The target is a DUF1963 domain-containing protein from Novosphingobium chloroacetimidivorans.

Target sequence: MAIDWQKLPERGSALPFNGDQVLLAVPNRLASGRTDPDFPYELHLARWDDDEGMWATNETDDETDGILWLAAAAPTFWAEIDLPY

Starting nanobody, numbered sequentially along the chain: QVQLVESGGGSVQAGGSLRLSCAASGSLFDLPSMAWFRQAPGKGREGVAVIGFTPYYSDAVKGRFTISQDNAKNTLYLQMNSLKPEDTAMYYCAALKPYNSPSRTSPFDDFDYWGQGTQVTVSS

Predicted starting complex, target first:
Amino acid sequence: MAIDWQKLPERGSALPFNGDQVLLAVPNRLASGRTDPDFPYELHLARWDDDEGMWATNETDDETDGILWLAAAAPTFWAEIDLPY
Amino acid sequence: QVQLVESGGGSVQAGGSLRLSCAASGSLFDLPSMAWFRQAPGKGREGVAVIGFTPYYSDAVKGRFTISQDNAKNTLYLQMNSLKPEDTAMYYCAALKPYNSPSRTSPFDDFDYWGQGTQVTVSS
């Protein structure tokens, strides 16, 4: 029943999936660079966008209705999601 | 201390090629994104190429420039082919700490670490 987290590859390596929506774990880093011990990760649904070189999240900017993006290296783990049906 | 050092700049005729190198300390080379930027005289600094997972290029250089790396040497490269006079600029190597929140960003935003630059001059 646990989510099967996979580590994202290092810089310069191809992603092991083809642009489907995935679950991303993004570390909550304190100003010191250390991970928040109480809330070590934020979770985001996103897909990799080759044309933009970034993760397209399912979140939008309230002001512009544009997609909110994550930098390539912001997440450290990913997981497949099984859509209902 | 400066931990990103660019080299390989110089003068070349239009249509020529140059290869830039960026020697990085191990701690900076371990950062998740590295990139090349350039700044022409009297203009703002602009992104050229960034490598996260696959390379991303600005429209001005797609098909002509290639970013690559040699992990054994902690070195980032920019191969520049089919050079044009408008490619004349100071070229900088940069490295990024990741952000942890979605935002209105681009792949070239918010780089934290910068080299001193190497000059590329392309004559007609």

All structures and binding changes here are a computational model's predictions, not measurements.

What does F53R+T54V do in the nanobody's CDR2?

Result: The design is predicted to bind worse than the parent sequence, meaning the best design so far. Binder F53 nestles among target L8, P9, L15, W48, W55 and A72, while T54 only grazes target W48 and D50. The swapped design cannot be placed reliably. A charged arginine probably suits that hydrophobic pocket poorly, though T54V may contribute.

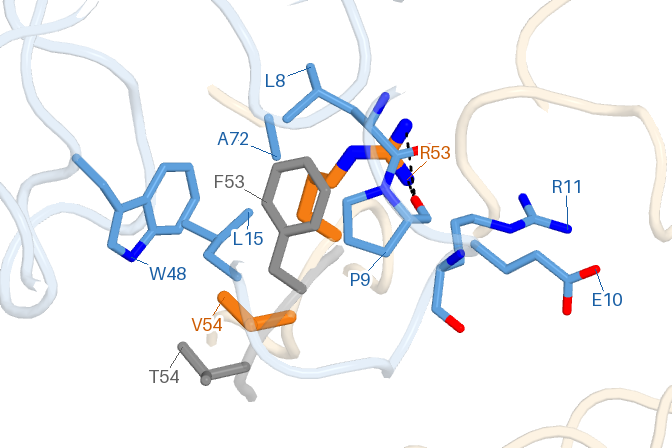
F53R+T54V near target L8, L15 and W48, with old side chains gray, new ones orange and target residues blue. Only one of the repeated predictions is pictured each time, with dashes for its possible hydrogen bonds; the text goes by what most predictions agree on, which may be fewer bonds.

How does T54V+Y56S fare, also in CDR2?

Result: It comes out behind in the prediction. Binder Y56 lies against target D51, E52 and G53, a surface that little serine would struggle to cover. With no trustworthy pose, and T54V again present, the cause remains uncertain.

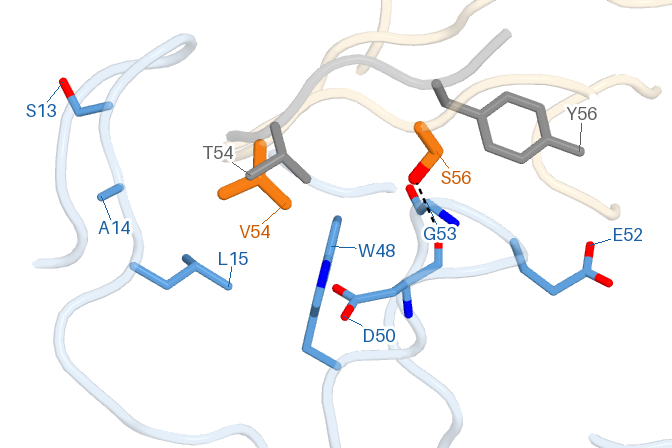
T54V+Y56S beside target W48, D50, E52 and G53.

What about F29S+N100S, in CDR1 and CDR3?

Result: Predicted binding is about the same, and the parent sequence stays. Binder position 29 loses its backbone hydrogen bond to target R11, and position 100 loses its faint contacts around target V26 and H44. New contacts may compensate: the binder's L28 backbone bonds to R11, its T54 bonds to target D50, and its Y99 meets target R29.

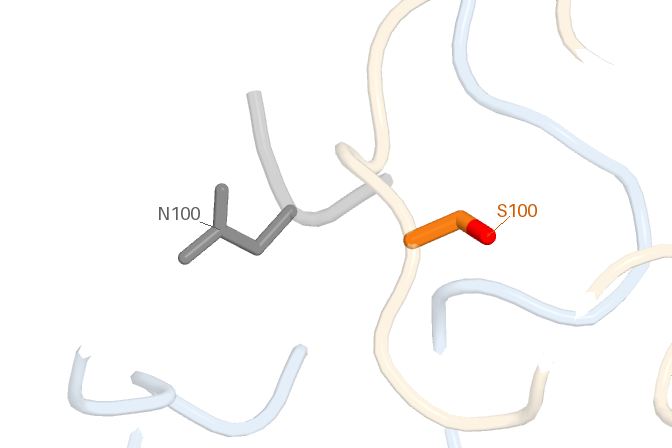
N100S, with the old binder overlaid on the new pose and no target residue near enough to draw.

What happens with F29R+L31F in CDR1?

Result: The prediction is essentially unchanged, so neither swap is kept. Binder R29 trades the backbone bond to target R11 for a salt bridge with target E10. F31 bonds to R11 through its backbone just as leucine did. Contacts gained elsewhere, including binder L28 with R11, bring no clear benefit.

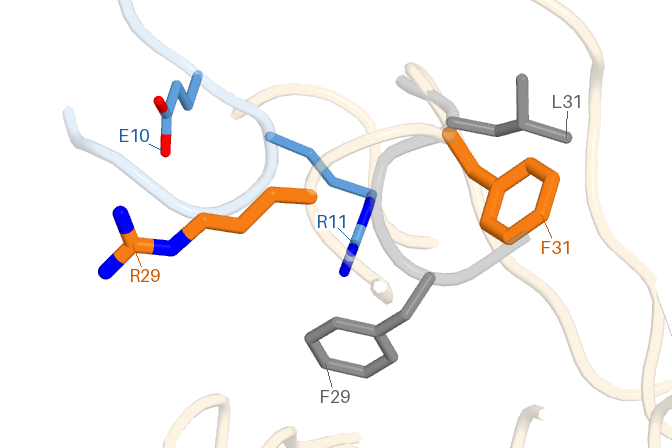
F29R+L31F beside target E10 and R11, with the old binder overlaid on the new pose.

How does F53W+Y56S perform in CDR2?

Result: Predicted binding is reduced, and no dependable pose emerges. Tryptophan keeps binder position 53 aromatic but may be too bulky for the pocket around target L15 and W48. Serine also removes the ring that covered target D51 to G53, so either swap could be responsible.

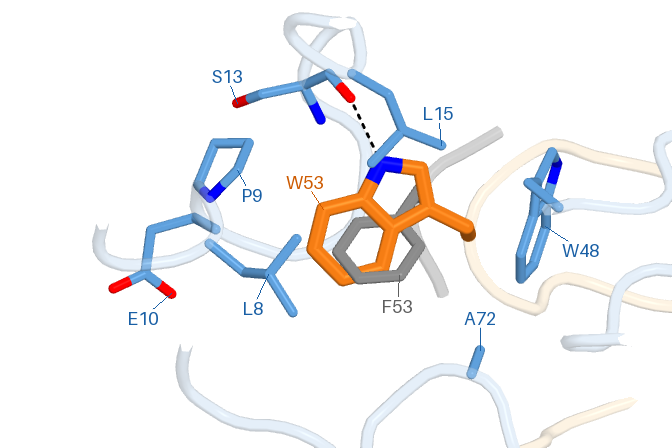
F53W among target L8, P9, L15, W48 and A72.

What does P102I+R104V do in CDR3?

Result: This design is predicted to bind better and becomes the parent sequence. Binder P102 rested on target H44, T57, L68 and L70, whereas I102 touches V26 and makes a backbone hydrogen bond with A71. Binder R104 lay against target D61, whereas V104 contacts M54, W69, L70 and A71 and bonds to the W69 backbone. Isoleucine and valine both favor extended backbones, so together they plausibly help CDR3 pair with this hydrophobic target strand.

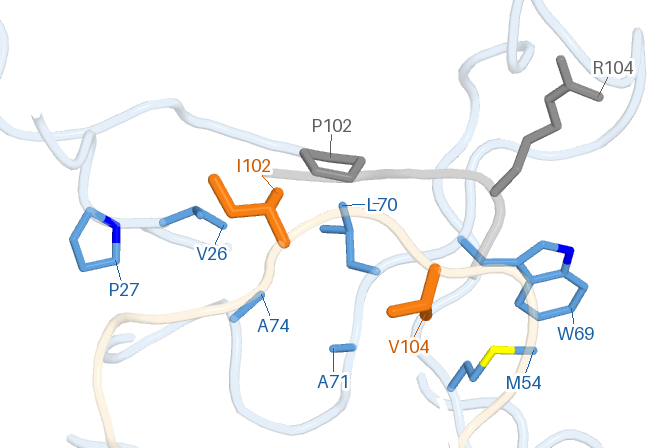
P102I+R104V near target V26, M54, W69 and A71, with the old binder overlaid on the new pose.

And M34Y+P107K, in CDR1 and CDR3?

Result: The design falls far behind in the prediction. Binder M34 had leaned on target R11, and P107 on target G53 and M54. Tyrosine may crowd the first site, while lysine replaces a rigid ring with a flexible, charged chain. Without a credible pose, these remain guesses.

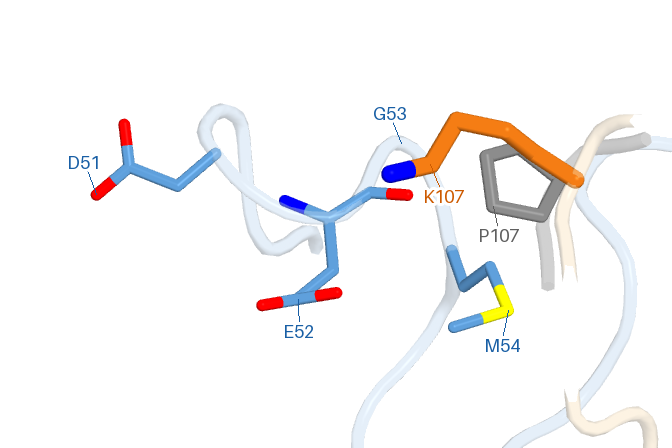
P107K near target D51, E52, G53 and M54.

What comes of S33L+F53T, in CDR1 and CDR2?

Result: It is predicted to bind far worse, and its placement is uncertain. Binder F53 both filled its pocket and bonded to the backbone of target G12 and S13. Small, polar threonine would likely leave much of that pocket empty. Leucine also adds bulk where binder S33 just brushed target R11 and A73.

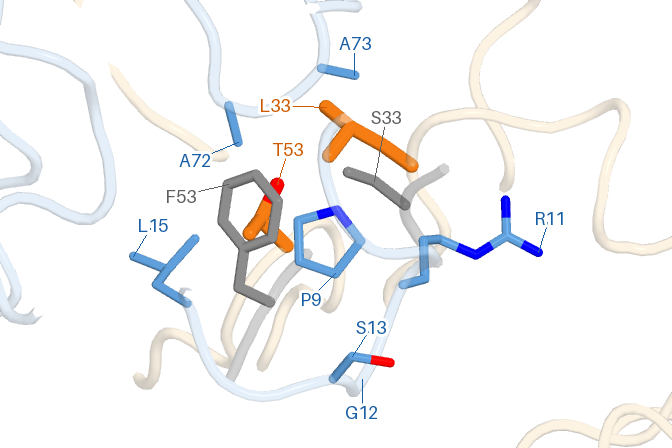
S33L+F53T near target R11, G12, L15 and A73.

How does L31Q+V104D fare, in CDR1 and CDR3?

Result: Predicted binding drops. Binder Q31 preserves the backbone bond to target R11. D104 keeps its backbone bond to target W69 but no longer packs against W69 or L70, and the bond between binder I102 and target A71 disappears. A negative charge on this hydrophobic patch seems the likelier cause.

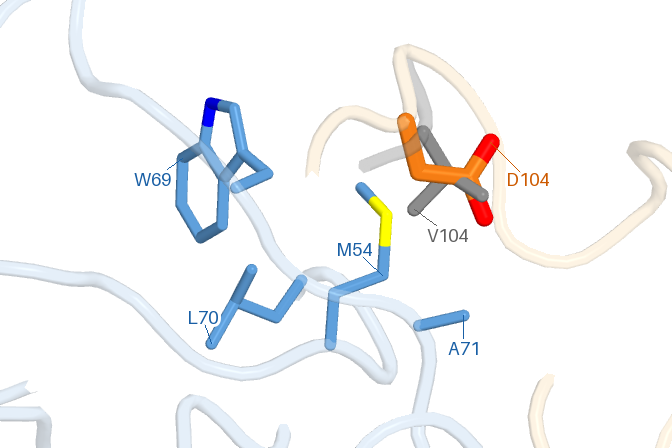
V104D against target M54, W69, L70 and A71.

What is the effect of Y56H+V104E, in CDR2 and CDR3?

Result: The parent sequence stays ahead in the prediction. Binder H56 still covers target E52 and G53 and now hydrogen-bonds to the D51 backbone. E104 retains the W69 backbone bond, but its packing shrinks to target A71, and I102 again loses its backbone bond. This echoes the aspartate design, although the histidine may share responsibility.

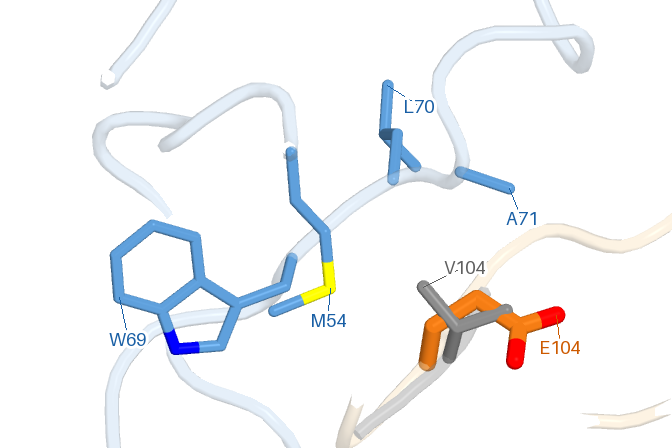
V104E beside target M54, W69, L70 and A71.

What about S101I+V104Y in CDR3?

Result: The design is predicted to bind worse. Binder position 101, previously without a steady contact, only skims target L70. Y104 keeps most of valine's contacts but loses L70, and the bond from I102 to target A71 is absent once more. Compact, nonpolar valine may let the backbones align better than either a large ring or an acid does.

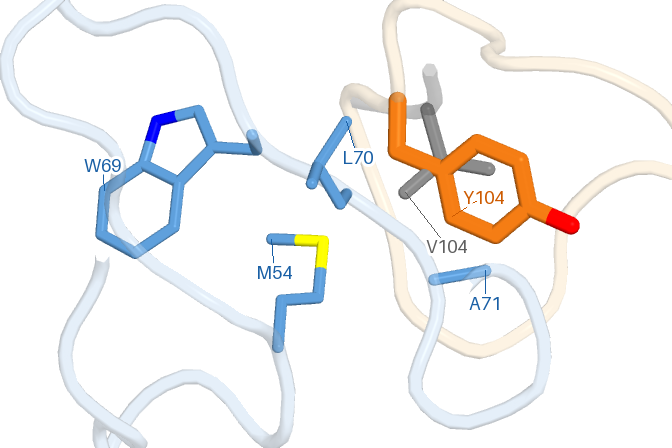
V104Y near target M54, W69, L70 and A71.

What does T54Q+S103Y do, in CDR2 and CDR3?

Result: Predicted binding is improved, and both swaps enter the parent sequence. Binder position 54 moves from touching target A14 to hydrogen-bonding with D50. Where binder S103 hardly reached the target, Y103 lays its ring on H44, L68 and L70 and hydrogen-bonds to E42, though V104 gives up L70. Tyrosine's ring and hydroxyl seem suited to this partly polar surface, but either swap could supply the gain.

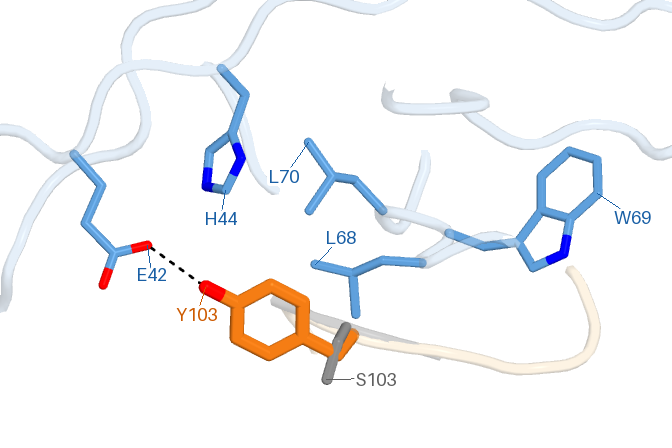
S103Y among target E42, H44, L68 and L70.

How does D30L+L96V perform, in CDR1 and CDR3?

Result: The prediction shows no real change, and the parent sequence is retained. Before and after, binder position 30 only grazes target R11, and position 96 only grazes target A73. Both appear too peripheral for these swaps to matter much.

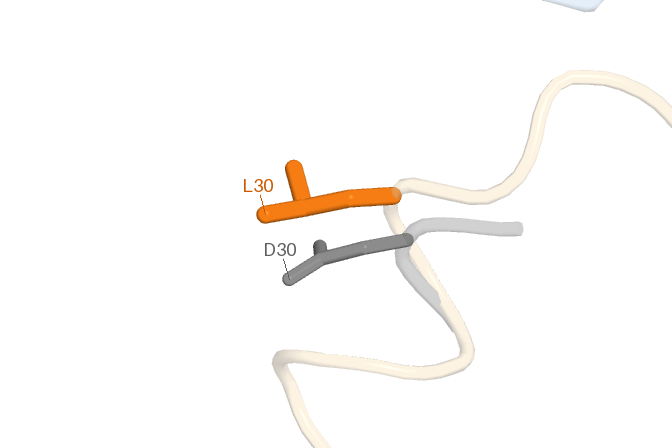
D30L, with no target residue close enough to be drawn.

What happens with P32L+F53Y, in CDR1 and CDR2?

Result: It comes out behind in the prediction. Binder L32 touches target A73 as proline did. Y53 stays in the pocket but loses target L8 and the backbone bond to G12. The added hydroxyl may shift the ring, though losing proline's rigidity could also matter.

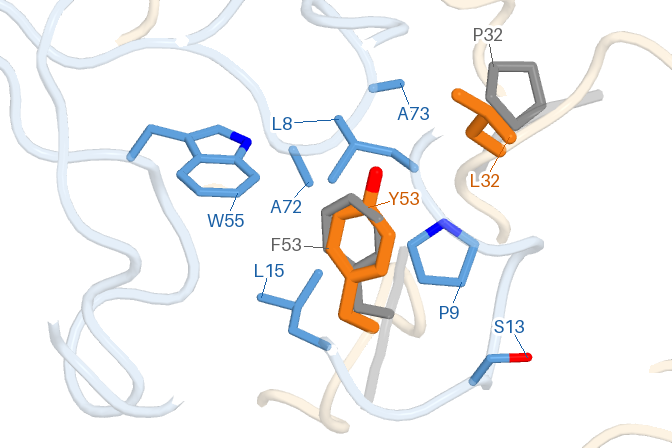
P32L+F53Y near target L8, L15, W55 and A73.

What does Y99L+S106Q do in CDR3?

Result: Predicted binding is reduced. Binder Y99 rested against target R29, which leucine scarcely reaches, and Q106 touches target M54 as lightly as serine did. Losing a ring beside arginine could be costly, and a new contact between binder P98 and target A73 does not make up the difference.

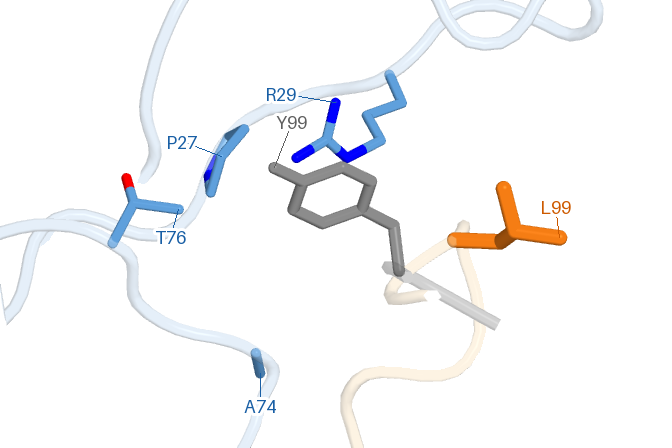
Y99L near target P27, R29 and A74.

And Y99L+T105R, also in CDR3?

Result: This design comes out ahead in the prediction, and both swaps are kept. Binder L99 again all but loses target R29. Where binder T105 only brushed target M54, R105 forms salt bridges with D61 and E63 and lies along E63 and T64. Since Y99L appears in both a losing and a winning design, arginine's reach into this acidic loop is the likely source of the gain.

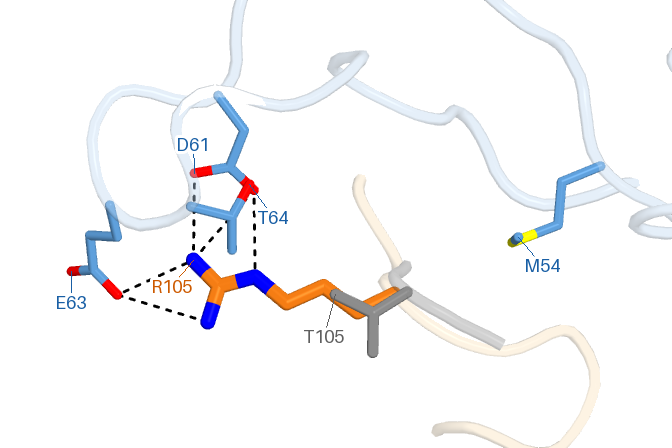
T105R near target M54, D61, E63 and T64.

The best design overall carries T54Q+Y99L+P102I+S103Y+V104-for-R104 together with T105R. It is predicted to bind far better than the start, with moderate confidence in its modelled interface.

Final sequence: QVQLVESGGGSVQAGGSLRLSCAASGSLFDLPSMAWFRQAPGKGREGVAVIGFQPYYSDAVKGRFTISQDNAKNTLYLQMNSLKPEDTAMYYCAALKPLNSIYVRSPFDDFDYWGQGTQVTVSS

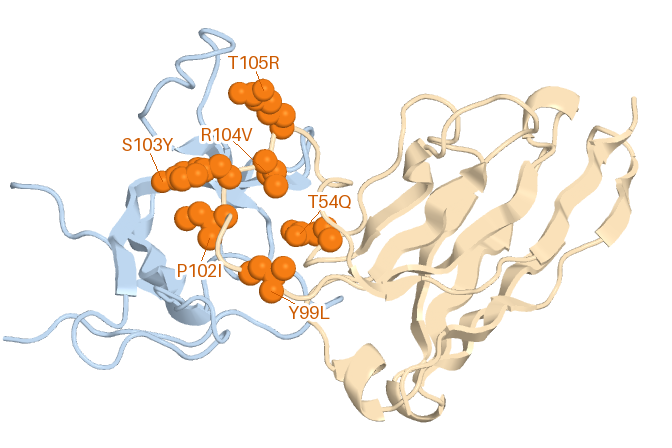
The whole final complex, with the target pale blue, the binder pale orange and side chains that differ from the start as orange spheres.

What does this target want from a binder?

The predictions favor phenylalanine at binder position 53, in the pocket lined by target L15, W48 and W55. Around it, CDR1 and framework Q69 hold target R11, binder G52 bonds to the target G12 backbone, and Y56 covers target D51 to G53.

In CDR3, they favor branched hydrophobic residues at 102 and 104, pairing backbone to backbone with target A71 and W69. Tyrosine at 103 covers target H44, L68 and L70, and arginine at 105 meets target D61 and E63. The hydrogen bonds made earlier by binder Y103 and Q54 are absent from the final model, so they look less dependable.

The predictions disfavor designs that replace F53, shrink Y56 to serine, put an acid or tyrosine at 104, or combine M34Y with P107K. Because every swap came with a partner, these preferences for individual positions remain inferences.